Side-chain swaps in a minibinder against a phage tail protein

The target is a phage tail protein from Pseudomonadota, or possibly one domain of it.

Target sequence: MMKASGKLLYGVQVGDAIHYDYTVTLPVIRHTVNALAATGETFEDPDSAAARMYYRVAVIAEVFESLGTLAKGEITPEILLDGLTDDDMDIIDAELAGLKKKRMQPSGDSKASDAPPSSSEDSGSVQTESKA

The starting design is a 72-residue minibinder with two helices joined by a loop: MSEKEKEKLKEIRRELRKLLFFVKYLLDRHEYYKAQGEYNSFINDEEYEEFLEIKKELKKMIKELKERIKNQ

The site of interest on the target includes the helical residues T32, L36, A37, G40, E41, R52 and Y55, along with a loop from F43 to D47 in which P46 lies among acidic side chains. Every structure here, like every gain, loss or tie, is a computational estimate rather than a measurement.

Each trial makes one or more swaps in the baseline, the best binder so far, and is judged against it. The first baseline is the starting design, which cannot be placed on the target with confidence.

1. Once D28→G is made in the binder's first helix, the predicted interaction with the target is undermined. Neither version has a reliable position on the target, so contacts cannot explain the loss. Glycine removes a negative charge and generally destabilizes helices, and either effect could matter. D28 stays.

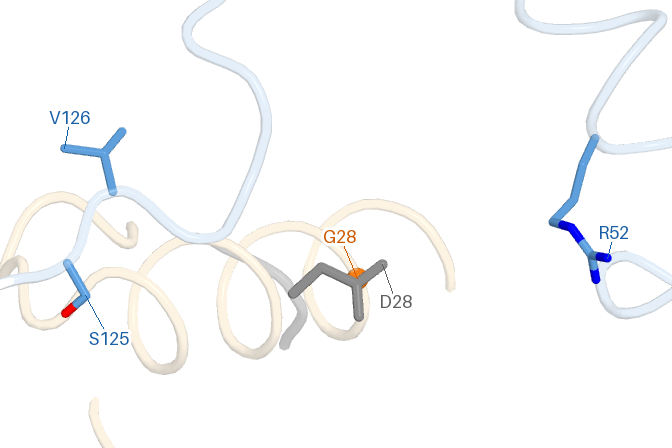
D28→G, with the old side chain in gray, the new one in orange and target residues R52, S125 and V126 in blue. Only one of the repeated predictions is pictured each time, with dashes for its possible hydrogen bonds; only those that persist from model to model count as bonds in the text.

2. The binder with Y25→L in the first helix and E38→R in the loop is predicted to underperform the baseline. One swap removes an aromatic ring and the other reverses a charge. With no trustworthy model of the complex, their effects cannot be told apart, and both are dropped.

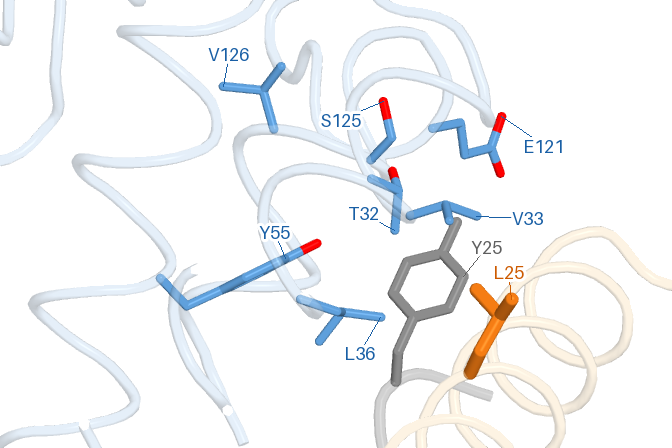
Y25→L, shown with target residues including T32, V33, L36 and Y55.

3. Calculations indicate that Y25→Q, together with K55→R in the second helix, disfavors complex formation. Arginine preserves the positive charge, whereas glutamine replaces a broad ring with a flexible polar group. The second of these changes is chemically larger, but the placement remains uncertain and neither can be singled out.

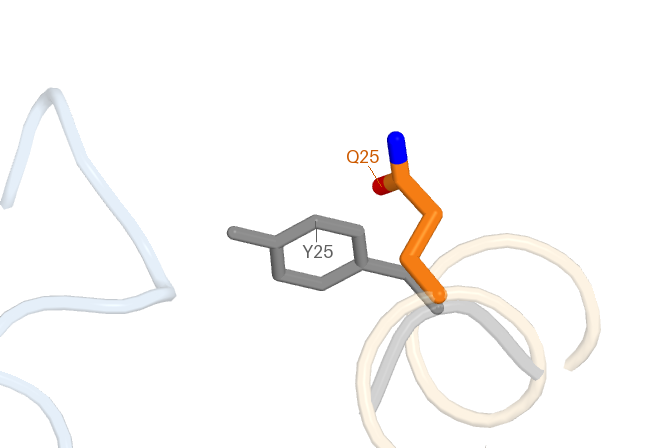
Y25→Q, with the old binder laid onto the new pose and no target residue near enough to draw.

4. Once D28→Y and the loop swap N40→Y are made, the modelled interaction weakens. Two small polar side chains become bulky aromatic ones, yet the added surface does not settle the binder into a definite position. The baseline is unchanged.

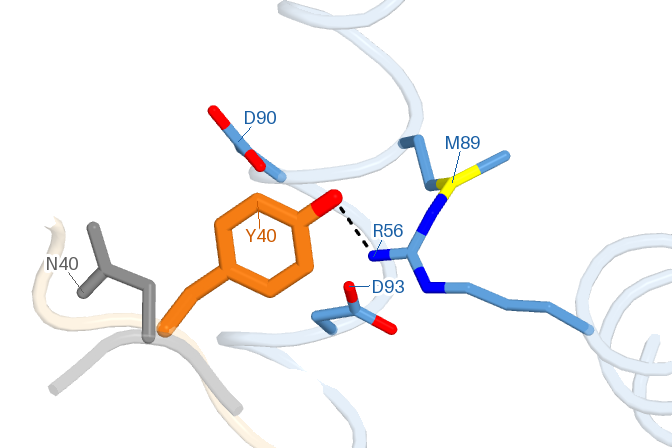
N40→Y with target R56, M89, D90 and D93, the old binder being laid onto the new pose.

5. The binder with R17→K and F21→A, both in the first helix, is expected to fall short of the baseline. Lysine keeps the charge of arginine with fewer hydrogen-bond donors, and alanine cuts the phenylalanine back to a methyl group. No dependable contacts show which swap matters, and the pair is discarded.

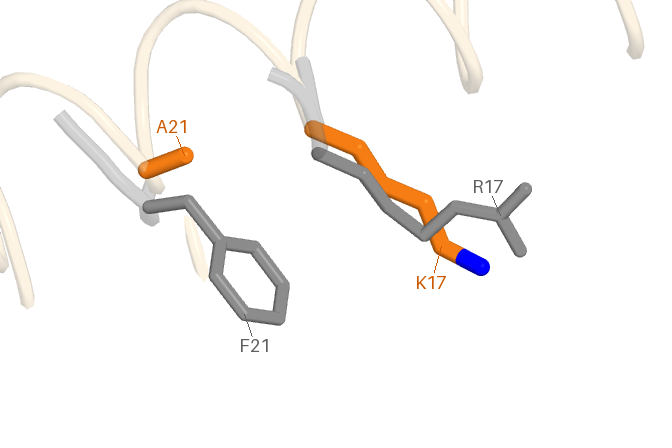
F21→A and R17→K, with the old binder overlaid on the new pose and no target residue within drawing range.

6. Calculations indicate that F21→E disfavors binding. A carboxylate replaces a hydrophobic ring, which might be unwelcome near an already acidic site. This is only conjecture, since the binder's orientation is unresolved before and after the swap.

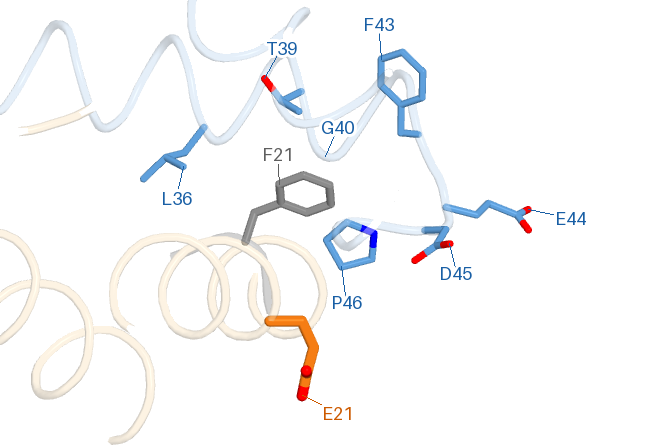
F21→E, shown with target L36, T39, G40 and the loop from F43 to P46.

7. Once Y25→R is made, the predicted interaction is undermined. Leucine and glutamine at this position came with other swaps, but arginine is tested alone. The result suggests that tyrosine supplies something a long, charged side chain cannot, although the models are too uncertain to say what.

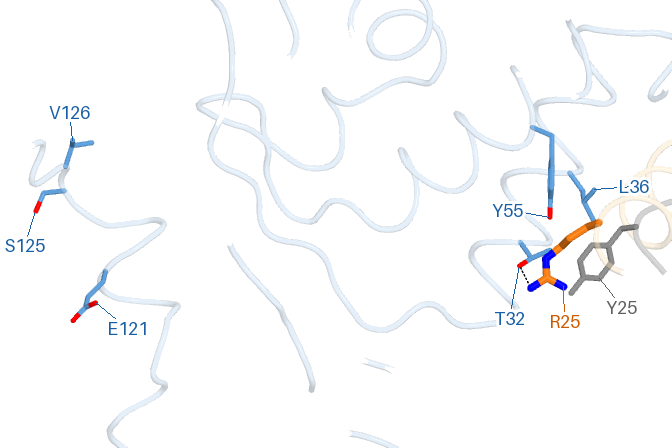
Y25→R, shown with target residues including T32, L36 and Y55.

8. The binder with L20→Y in the first helix underperforms the baseline in the calculations. Tyrosine is larger and more polar than leucine, but there is no credible interface from which to read a cause. The starting design remains the baseline.

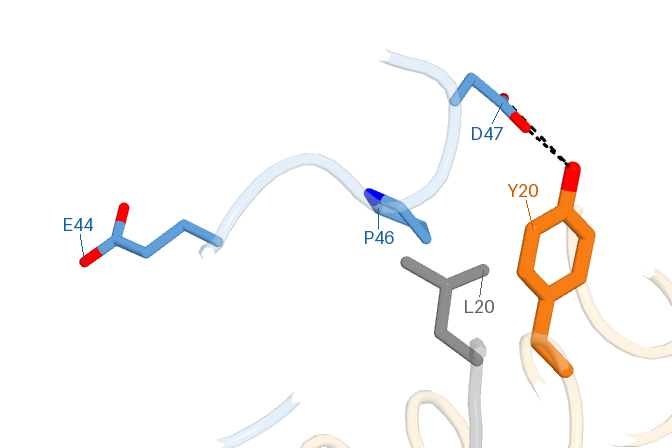
L20→Y, shown with target E44, P46 and D47.

9. Calculations indicate that K24→V in the first helix, with N40→K in the loop, favors complex formation. The binder now takes a defined position, with its V24 resting against target P46, while its K40 makes no lasting contact. A compact hydrophobic side chain suits the nonpolar ring of proline, so valine is a plausible contributor, though the trial does not isolate it. Both swaps enter the baseline.

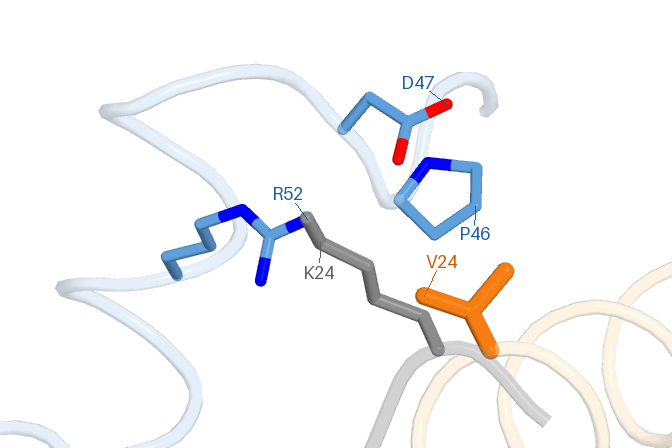
K24→V, shown with target P46, D47 and R52.

10. Once F22→V and Y25→L are made in the first helix, the predicted interaction is severely undermined. In the baseline, binder F22 lies against target L36, and binder Y25 against target T32 and L36. After the swaps, the binder can no longer be placed reliably. The smaller aliphatic side chains probably fail to cover this patch as the rings do, though each one's share is unknown. Both rings stay.

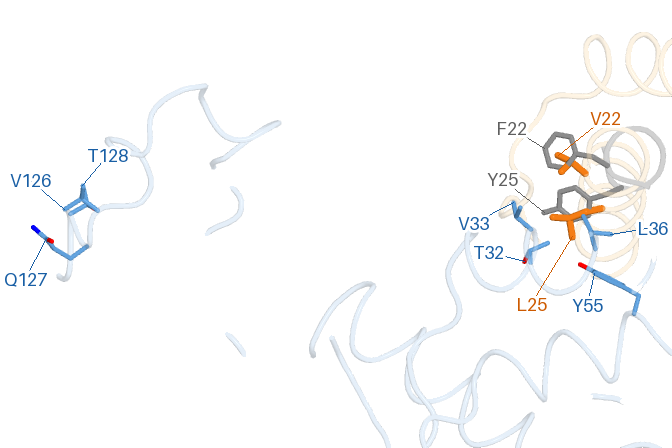
Y25→L and F22→V, shown with target residues including T32, V33, L36 and Y55.

11. The binder with Y32→H, late in the first helix, roughly matches the baseline in predicted binding. The tyrosine only grazes target Q127, and the histidine finds no consistent partner as the binder shifts. This position appears to contribute little to the interface, and the swap is not kept.

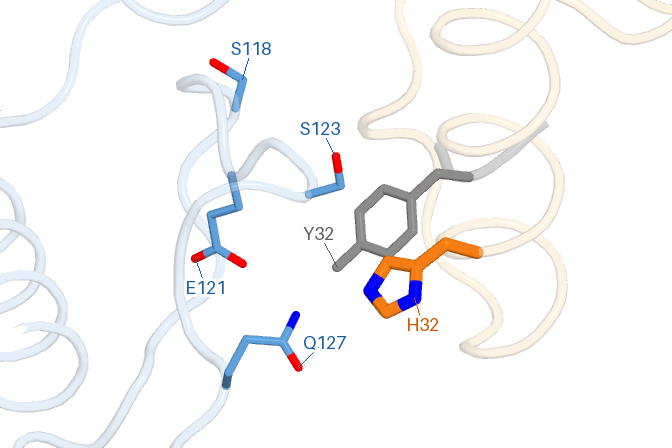
Y32→H, shown with target S118, E121, S123 and Q127.

12. Calculations indicate that F21→A on its own strongly favors complex formation. The phenylalanine touches target T39, G40, F43, E44, P46 and A51, whereas the alanine sits against L36 and P46 and the binder moves. Binder R17 gains hydrogen bonds to the backbone of target E41 and F43, and binder K18 meets target A37. In exchange, binder V24 leaves target P46, and binder K66 loses its salt bridge to target E44. The ring, for all its contacts, seems to have held the helix away from a better fit. The same swap was part of a loss in trial 5, but there it came with R17→K and without the swaps of trial 9. A21 joins the baseline.

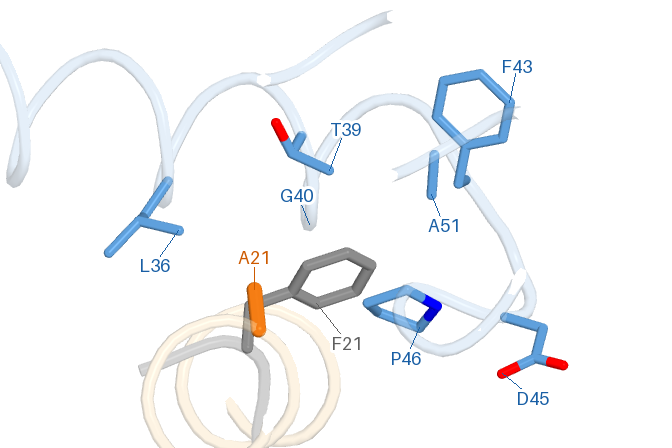
F21→A, shown with target residues including L36, T39, G40, F43 and P46.

13. Once A21→F is made along with K59→A in the second helix, the modelled interaction is greatly weakened. The ring resumes its former contacts and the binder shifts, returning its V24 to target P46 and bringing its F42 against target I29. Binder R17 and K18 leave target G40, and R17 loses its hydrogen bond to the backbone of target E41. K59→A also removes a salt bridge to target D47. Trial 12 suggests that the ring is costly, and the lost charge pair may add to that cost. Neither swap is kept.

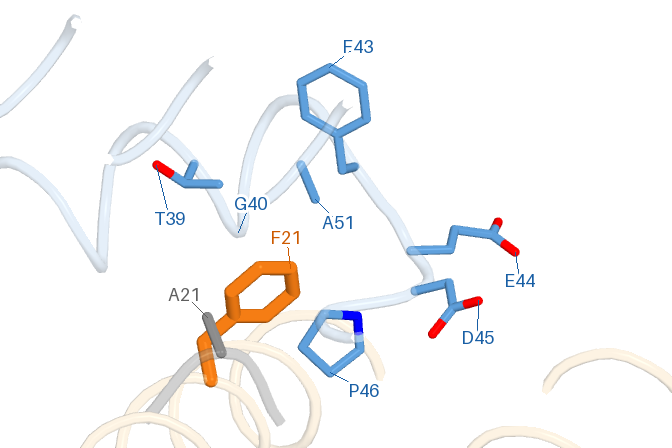
A21→F, shown with target residues including T39, G40, F43, E44 and P46.

14. The binder with Q36→K, near the end of the first helix, is predicted to bind about as well as the baseline. Although the binder moves, neither side chain engages the target steadily, so the new charge apparently has nothing to pair with. The binder keeps Q36.

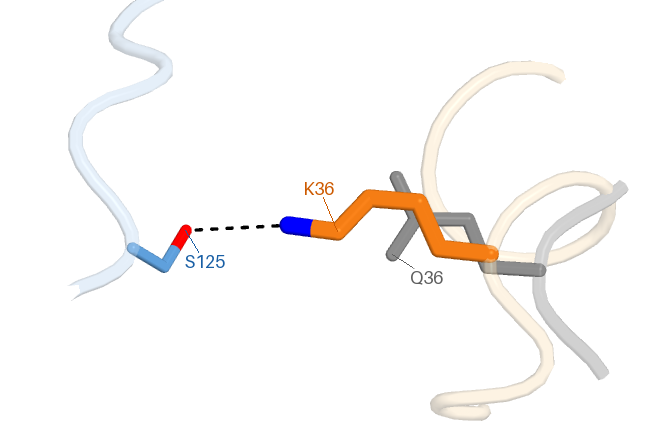
Q36→K, shown with target S125.

15. Calculations indicate that A21→I strongly disfavors complex formation. Isoleucine retains the contacts with target L36 and P46 and adds T39. The binder is displaced, however, and its R17 loses both the contact with target G40 and the hydrogen bonds to the backbone of E41 and F43. As with phenylalanine, bulk at position 21 appears to keep R17 from reaching the target backbone. A21 stays.

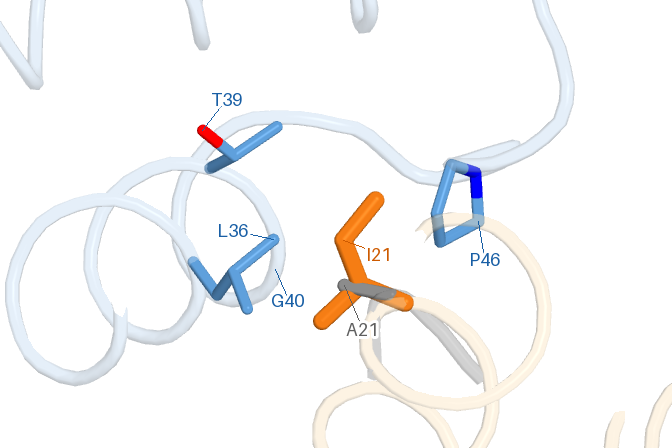
A21→I, shown with target L36, T39, G40 and P46.

16. Once R14→L is made in the first helix, the predicted interaction is strengthened. The arginine lies along target E41 and forms a salt bridge with it, while the leucine keeps only the packing, in a shifted pose. These contacts alone do not explain the gain. Leucine may suit the nonpolar stem of the glutamate, whose charge is met in this design by binder K18. L14 is carried forward.

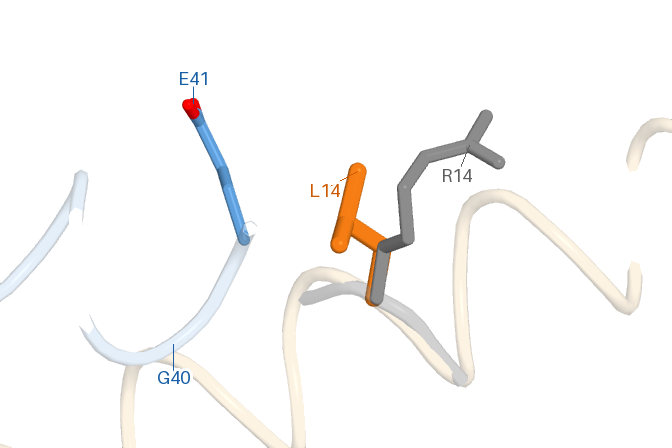
R14→L, shown with target G40 and E41.

17. The binder with V24→A in the first helix and K63→Q in the second is predicted to fall far below the baseline. The valine rests on target D47, whereas the alanine meets target P46 as the binder repositions. Binder residue 63 has no stable target contact in either form. Lost bulk at position 24 is therefore the likelier cause, though an indirect effect of K63→Q cannot be excluded. Both swaps are dropped.

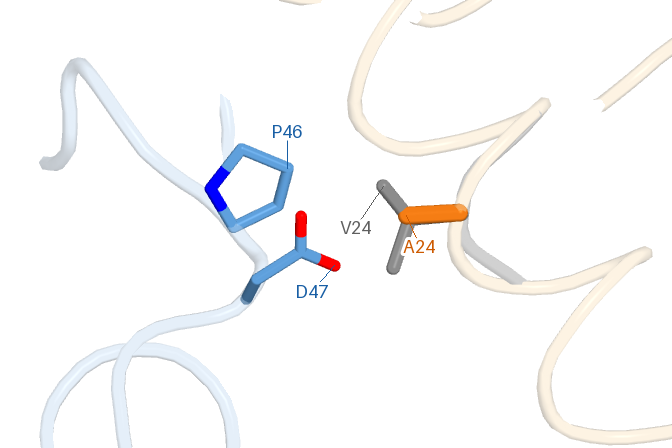
V24→A with target P46 and D47, the old binder being laid onto the new pose.

18. Calculations indicate that D28→N disfavors complex formation. Binder D28 forms a salt bridge with target R52, but the asparagine only brushes that arginine, and the pose changes. Because the two side chains are nearly the same size, the loss points to the negative charge. D28 is retained.

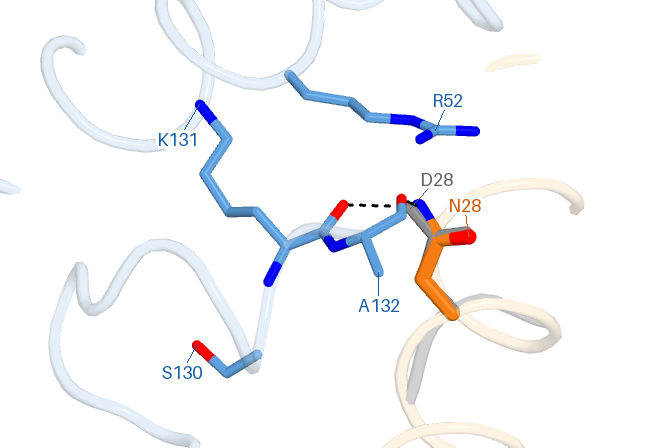
D28→N with target R52, S130, K131 and A132, the old binder being overlaid on the new pose.

19. Once D28→Y is made alone, the computed interaction is undermined. Tyrosine lies against target R52, as aromatic rings often do with arginine, but it cannot form the salt bridge. Packing seems a poor substitute for charge here, in keeping with the losses in every trial that replaces D28. The swap is discarded.

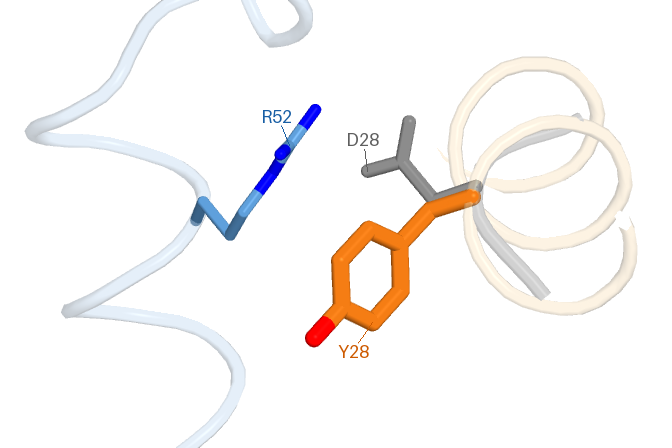
D28→Y, shown with target R52.

The best design overall is the baseline set in trial 16. It carries R14→L, F21→A, K24→V and N40→K, has a confidently modelled interface, and is predicted to bind far better than the starting design.

Final sequence: MSEKEKEKLKEIRLELRKLLAFVVYLLDRHEYYKAQGEYKSFINDEEYEEFLEIKKELKKMIKELKERIKNQ

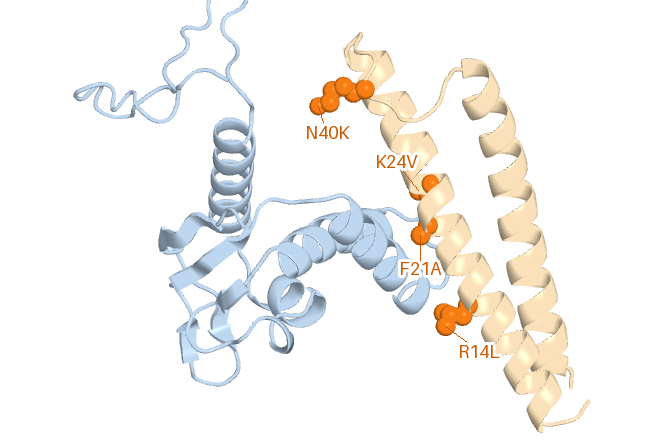
The whole final complex, with the target in pale blue, the binder in pale orange and the side chains that differ from the start as orange spheres.

For this target, the predictions favor a helix with nonpolar side chains of carefully matched size. Binder position 21 does best as a small alanine against target L36 and P46, which appears to let binder R17 hydrogen-bond to the target backbone, at G40 and E41 in the final model. Leucine is preferred to arginine at binder position 14, against target E41. The aromatic binder residues F22 and Y25 cover target L36, with Y25 also reaching target T32 and Y55, while binder L20 and V24 rest on target P46 and D47. The evidence for F22 and V24 comes only from paired swaps.

Around this core, the predictions favor complementary charges, most clearly an aspartate at binder position 28 facing target R52. The final model also pairs binder R13 and R17 with target E44, binder K18 with target E41, and binder K55 and K59 with target D47, although none of these is tested alone. Binder positions 32 and 36 tolerate the swaps tried. The calculations argue against a bulky or acidic residue at binder position 21, tyrosine at 20, a smaller side chain at 24, loss of the rings at 22 and 25, and removal of the negative charge at 28.